# Designing a minibinder against the transcriptional regulator MraZ

Target, MraZ from Veillonellaceae: MFMNEYSHTIDTKGRMILPAKFREELGESFILAPGLDSCLCIYPRERWDAMIEKLQKLPFTKKDVRQLRRYLIGKSTEMECDKQGRILIPAHLRTLAKLKKNARIIGTGSTIEIWSSEVLKEQETESQPIDELAESLDMPMDFDF

Starting binder, 63 residues: MSAEEAERILARAARLLEKGNPEQAILLVVEVLFDADDFDDSIARQMERLLREFFRRRRRRRR

Co-folded model of the target and the binder:
Amino acid sequence: MFMNEYSHTIDTKGRMILPAKFREELGESFILAPGLDSCLCIYPRERWDAMIEKLQKLPFTKKDVRQLRRYLIGKSTEMECDKQGRILIPAHLRTLAKLKKNARIIGTGSTIEIWSSEVLKEQETESQPIDELAESLDMPMDFDF
Amino acid sequence: MSAEEAERILARAARLLEKGNPEQAILLVVEVLFDADDFDDSIARQMERLLREFFRRRRRRRR
């Protein structure tokens, strides 16, 4: 279960530290894919594979299953962390998510989302100029003591 | 995920397709696929309809 929020930078090569708690829960390999509202999502490999298997069991035609699977695989990248705990975010996914230097990494329970801090800041300014929620998105969430 | 929650998400996906935002619409279908343990027939048919419409619109865009 992925919880908390972290902030990290993306280096000039497109590498970003993945928080240690998220790495521990993800395992050795995982899937990076487009997410809602111009974010990226990281899926645990086992959960991703289960979703693909589930798709094949639905009462869809084989053509529909093949088309969706091809689309999902074509939009995603299997990856693993390097020895320093970083992931290399492919350039086309960085462009899609408008990732620049600053990222927010958010646990959503079943997946991890990666957001551009700059995009989130612009959304705040347009809809809610001042908001305590925006500052909480920059901090890890801890449970009460 | 509850069936009510899945239904709400798929209804939003349908509206996004109508508004010409197919990329966001398909991601909502993926969310239901990923998070729901199983589907009743109504949810499965709704997803199938959305997938067919999504790929139909992609063919038109490719000319």

The site on MraZ combines a helical surface (R47, M51, K54, L55, D64, Q67, L68, Y71), a loop (L58 to T61) and strand residues (P34 to L36, Y43). The binder meets it with helix 2, helix 3 and the loop between them. All structures and outcomes here are computed predictions, not assay results.

Each mutant is built from, and compared with, the working design, meaning the best binder so far.

## R52H and F55M

Problem: In binder helix 3, R52 forms a salt bridge with target D64, and F55 rests against target Q67, L68 and Y71. With R to H at position 52 and F to M at position 55, would you predict a stronger or weaker binder?

Solution: Much weaker, by prediction, with no reliable binding pose. Histidine is shorter and mostly uncharged, and methionine lacks a ring, so either mutation could be responsible.

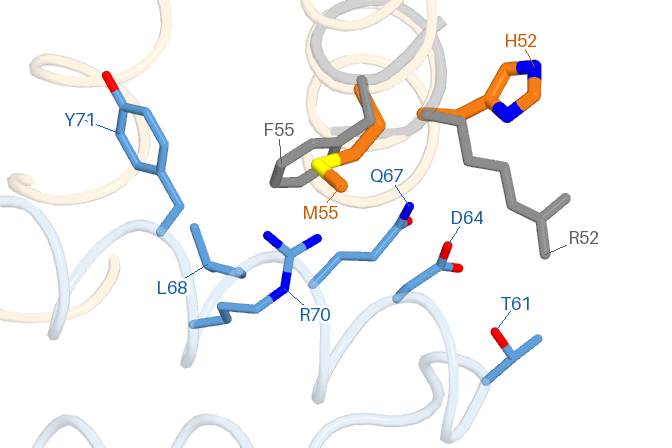
R52H and F55M laid onto the earlier pose, with old side chains gray, new ones orange and target residues, including D64, L68 and Y71, blue. Here and below, any dashes link polar atoms that lie close in one sampled model; the discussion ignores those that don't recur across predictions.

## A36D, E48K and F55Y

Problem: The binder's A36 backbone hydrogen-bonds to target K54, E48 touches target F60 near the like-charged D64, and F55 meets target Q67, L68 and Y71. Might A to D at position 36, E to K at position 48 and F to Y at position 55 impair binding?

Solution: Yes, poorer binding is expected. The new charges look complementary to the target, but without a dependable pose the cause stays open.

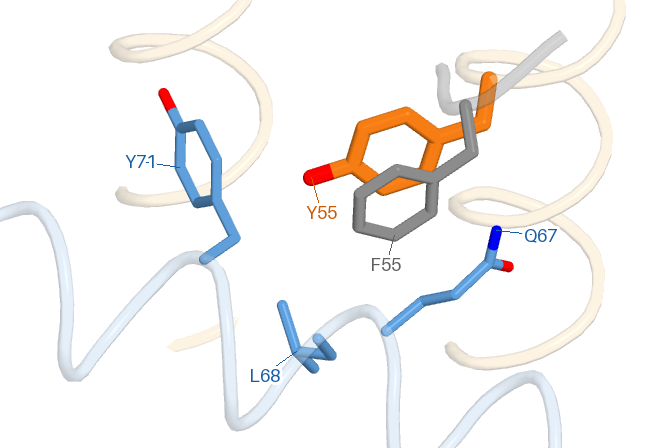
F55Y laid onto the earlier pose beside target Q67, L68 and Y71.

## L51E and F55Y

Problem: Binder L51 sits against target F60 and L68, one helical turn from binder F55. Label L to E at position 51 with F to Y at position 55 as gain, loss or neutral for binding.

Solution: A large predicted loss, with no trustworthy pose. Burying a carboxylate among nonpolar side chains is probably costly, though the tyrosine may contribute.

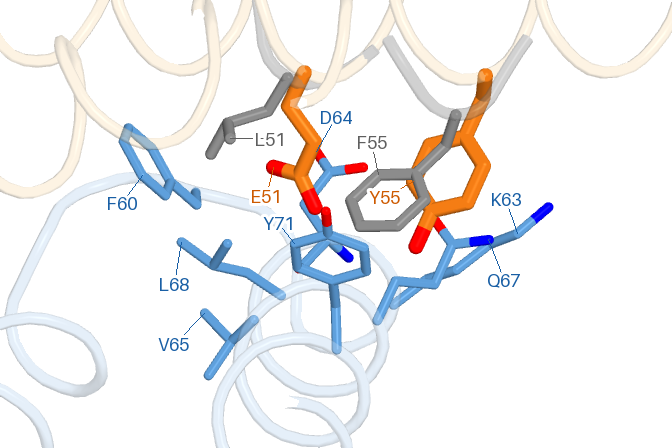
L51E and F55Y laid onto the earlier pose near target F60, L68 and Y71.

## L28S, E48Y and L51I

Problem: Binder L28 touches target L36, while binder E48 and L51 share target F60. If you tried L to S at position 28, E to Y at position 48 and L to I at position 51, what would you anticipate?

Solution: A decline in predicted binding, with uncertain placement. Small, polar serine may leave target L36 uncovered, but its effect cannot be separated from the others.

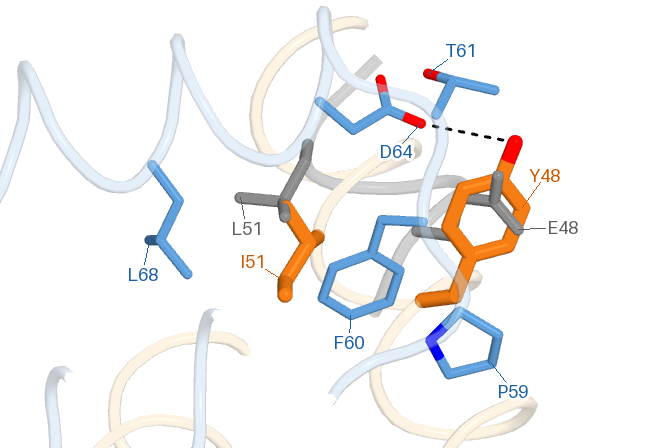
E48Y and L51I near target F60, D64 and L68.

## L27N, L51F and R52N

Problem: Binder L27 covers target P34, G35 and L36, L51 meets target F60 and L68, and R52 pairs with target D64. Would L to N at position 27, L to F at position 51 and R to N at position 52 make a stronger or weaker binder?

Solution: A much weaker one is predicted, and no clear pose emerges. Polarity at a nonpolar contact, added bulk and a missing salt bridge are all plausible causes.

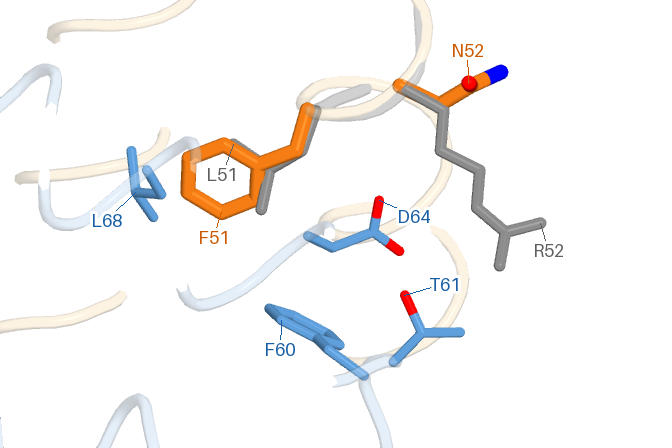
L51F and R52N laid onto the earlier pose near target F60, D64 and L68.

## L51F and F54Y

Problem: Binder L51 contacts target F60 and L68, and binder F54 leans on target Y71. Might L to F at position 51 with F to Y at position 54 bind more poorly?

Solution: Yes, poorer binding is expected, and the pose is unreliable. A ring may be too bulky at position 51, although the new hydroxyl at 54 could also matter.

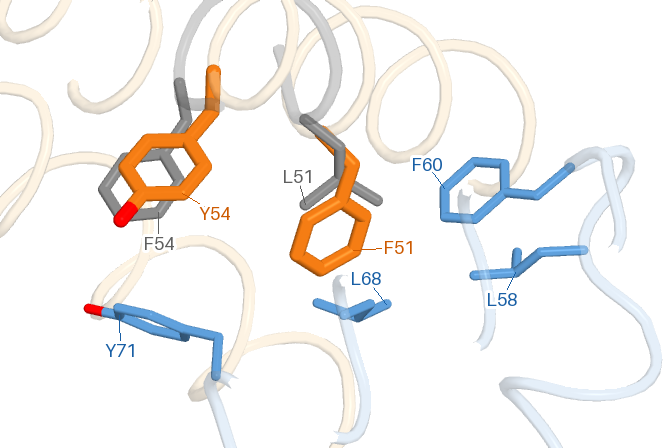
L51F and F54Y beside target F60, L68 and Y71.

## F39P and D41R

Problem: F39, in the binder's loop, lies against target K54 and L58; binder D41 makes no lasting contact. Label F to P at position 39 with D to R at position 41 as gain, loss or neutral.

Solution: Neutral, by prediction, so neither is kept. Neither new residue holds onto the target, and the pose shifts: binder L33 trades target M51 for L58, and helix 2 loses some packing on target G35 and L36. The ring at position 39 appears dispensable.

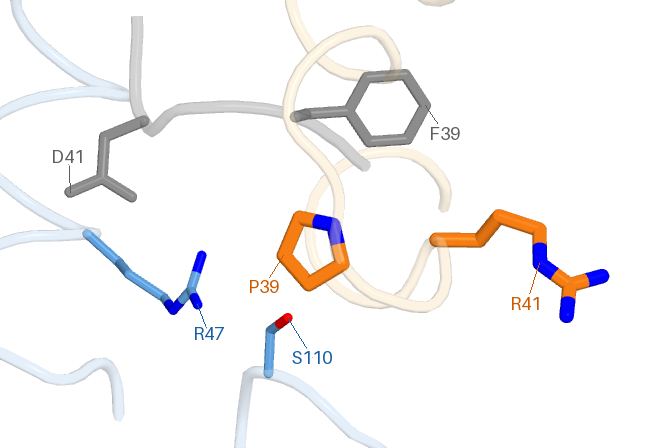
F39P and D41R, with the old binder laid onto the new pose, and target R47 and S110.

## R12K and F55A

Problem: Binder R12, in helix 1, has no steady target partner, whereas F55 meets target Q67, L68 and Y71. If you tried R to K at position 12 and F to A at position 55, what would you anticipate?

Solution: A decline in predicted binding, without a settled pose. Alanine cannot fill the ring's space, a likely explanation, though the lysine is not ruled out.

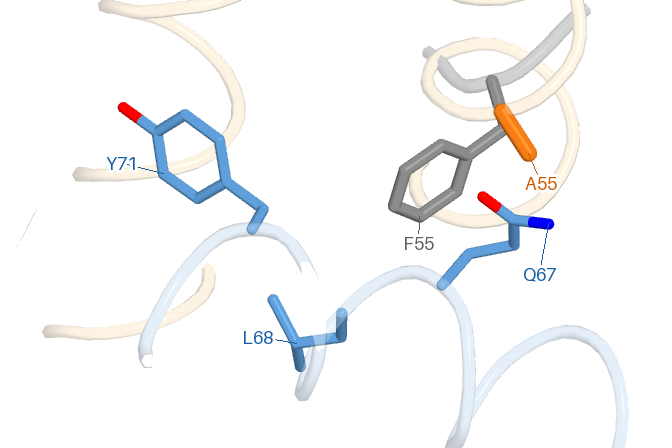
F55A facing target Q67, L68 and Y71.

## E31Y and E48W

Problem: Binder E31 grazes target L36, and binder E48 lies on target F60 near D64. Would E to Y at position 31 and E to W at position 48 give a stronger or weaker binder?

Solution: Weaker, as computed, with no dependable pose. Large aromatics may fit poorly here despite their nonpolar neighbours.

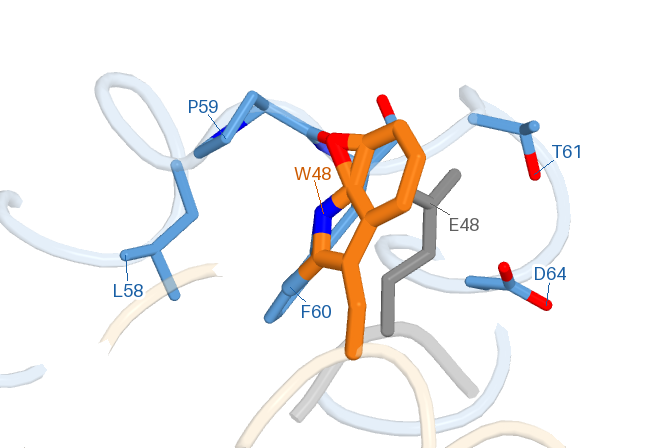
E48W near target P59, F60 and D64.

## A44L, E48Q and F54H

Problem: Binder A44, E48 and F54 touch target P59, F60 and Y71, respectively. Might A to L at position 44, E to Q at position 48 and F to H at position 54 impair binding?

Solution: No; predicted binding is similar, and the starting binder remains the working design. L44 spans target P59 and F60, and Q48 hydrogen-bonds to target D64, but H54 only brushes target Y71. Gains and losses may cancel.

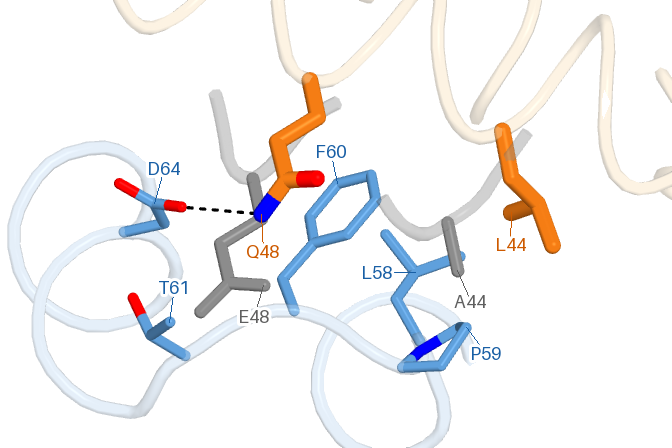
A44L and E48Q beside target P59, F60 and D64.

## F34M and A44L

Problem: F34, in binder helix 2, contacts target Y43, R47, M51, S110 and T111; binder A44 touches target P59. Label F to M at position 34 with A to L at position 44 as gain, loss or neutral.

Solution: A predicted gain, and both enter the working design. M34 lies against target Y43, R47, W48 and M51, with a backbone hydrogen bond to target K54. L44 adds target F60, and binder D35 swaps its hydrogen bond to target S110 for a salt bridge with R47. Flexible methionine may fit this pocket better while leucine covers more of the target loop, but neither is tested alone.

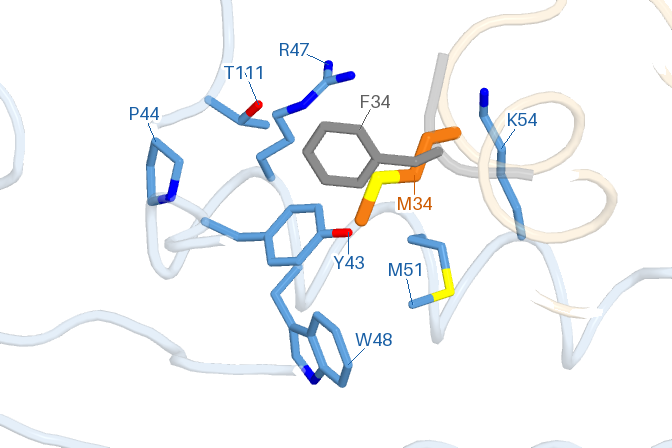
F34M among target Y43, R47, W48 and M51.

## F39P, E48Q and L51I

Problem: Binder F39 now touches target L58, E48 sits on target F60 near D64, and L51 meets target F60 and L68. What would you anticipate from F to P at position 39, E to Q at position 48 and L to I at position 51?

Solution: An improvement in predicted binding; all three are carried forward. Q48 keeps target F60 and hydrogen-bonds to D64, against which binder R52 now also packs. I51 retains leucine's partners, while P39 makes no steady contact and binder A36 loses its bond to target K54. Replacing charge repulsion with a hydrogen bond plausibly helps, although Q48 also appears in an earlier neutral mutant, so the credit belongs to the combination.

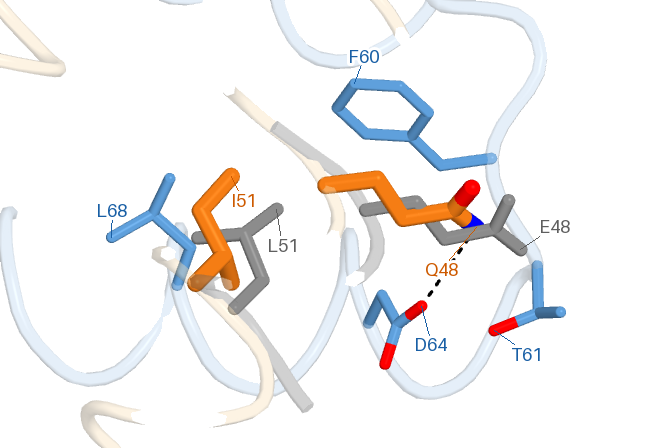
E48Q and L51I beside target F60, D64 and L68.

## E31K and R45D

Problem: Binder E31 skims target L36, and binder R45 has no lasting contact. Would E to K at position 31 and R to D at position 45 give a stronger or weaker binder?

Solution: Neither; predicted binding is comparable, and the working design stands. Neither new residue engages the target, which may be why these charge reversals are tolerated.

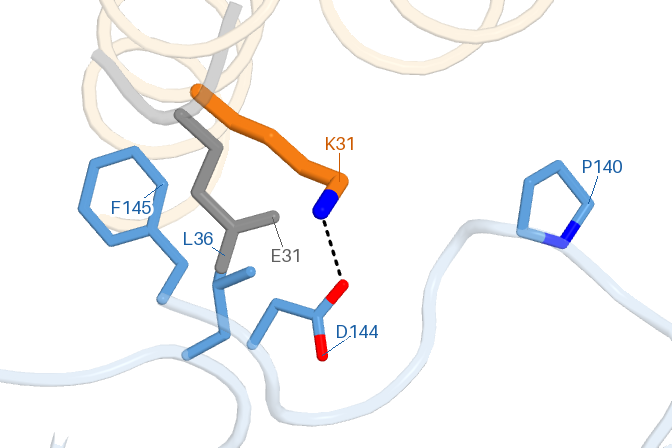
E31K with target L36, D144 and F145.

## L10A and R12Q

Problem: Binder L10 and R12, both in helix 1, lack steady target contacts. Might L to A at position 10 with R to Q at position 12 bind more poorly?

Solution: Yes, far poorer binding is expected. The new residues also lack steady contacts, yet binder L33 loses its packing against target M51 and K54. Direct contacts do not explain this; perhaps L10 supports the binder's fold, or the charge of R12 matters.

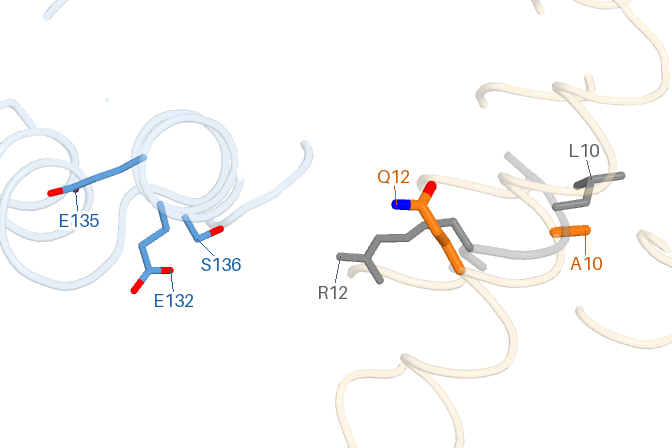
L10A and R12Q with target E132, E135 and S136.

## R12E and L33F

Problem: Binder R12 has no steady target partner, while L33 nestles among target M51, K54, L55 and L58. Label R to E at position 12 with L to F at position 33 as gain, loss or neutral.

Solution: A large predicted loss. F33 keeps the same partners and adds a backbone hydrogen bond to target K54, so the contacts offer no explanation. The ring may crowd the site, or E12 may repel acidic target residues.

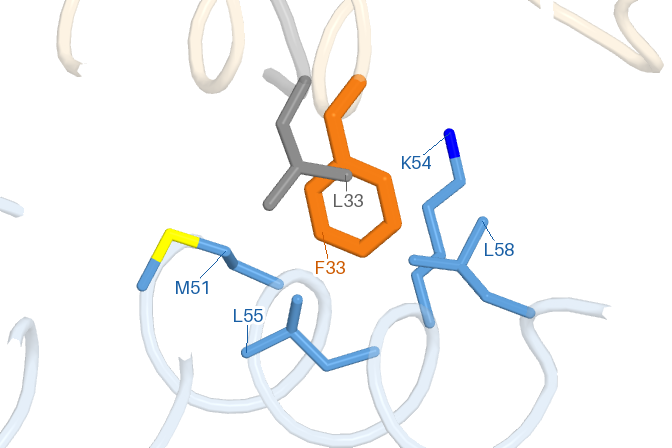
L33F among target M51, K54, L55 and L58.

## E31K and V32I

Problem: In binder helix 2, E31 lightly touches target L36, and V32 has no steady contact. If you tried E to K at position 31 and V to I at position 32, what would you anticipate?

Solution: An improvement in predicted binding, and both are kept. Neither new residue steadily touches the target, so the cause is unclear. Since K31 also appears in a neutral mutant, isoleucine may be helping by stabilizing the binder's helix or core.

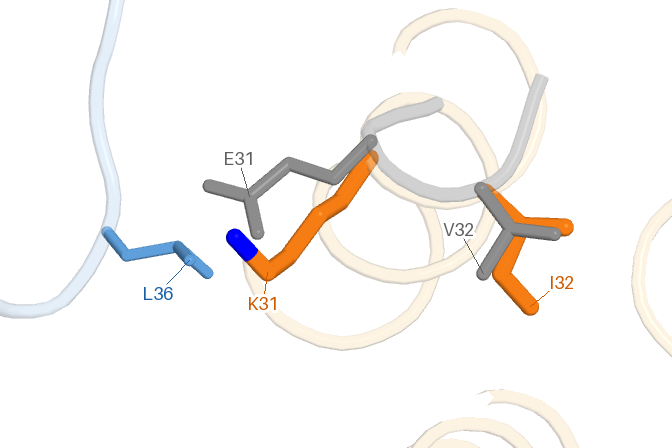
E31K and V32I near target L36.

## The resulting design

The best design overall: MSAEEAERILARAARLLEKGNPEQAILLVVKILMDADDPDDSILRQMQRLIREFFRRRRRRRR

It carries E31K, V32I, F34M, F39P, A44L, E48Q and L51I. It is predicted to bind far better than the starting binder, and its interface is modelled with confidence.

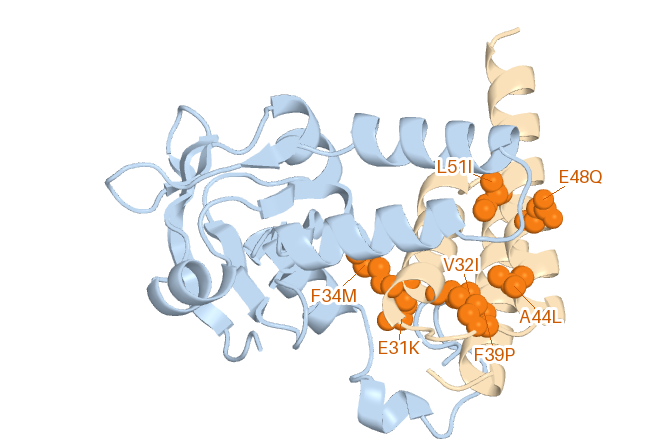
The whole final complex, with the target pale blue, the binder pale orange and side chains that differ from the start as orange spheres.

## What MraZ wants from a binder

The predictions favor a broad nonpolar face with well-matched polar edges. On binder helix 2, I26 and V30 meet the target's helices, L27 and L28 cover target L36, and leucine at 33 and flexible methionine at 34 flank target M51. On helix 3, they favor leucine at 44 against target P59 and F60, an aliphatic residue at 51 against target F60 and L68, and phenylalanines at 54 and 55 against target Y71.

Among polar contacts, they favor a neutral amide at 48 and arginine at 52 facing target D64, and aspartate at 35 facing target R47. Binder R12 also seems worth keeping: it forms a salt bridge with target D37 in the final model, and every mutant replacing it fares worse.

The predictions disfavor mutants that replace F55 or R52, put a charge or ring at 51, place aromatics at 33 or 48, make 27 or 28 polar, or shrink L10. Each of these mutations comes with others, so its individual cost remains an inference.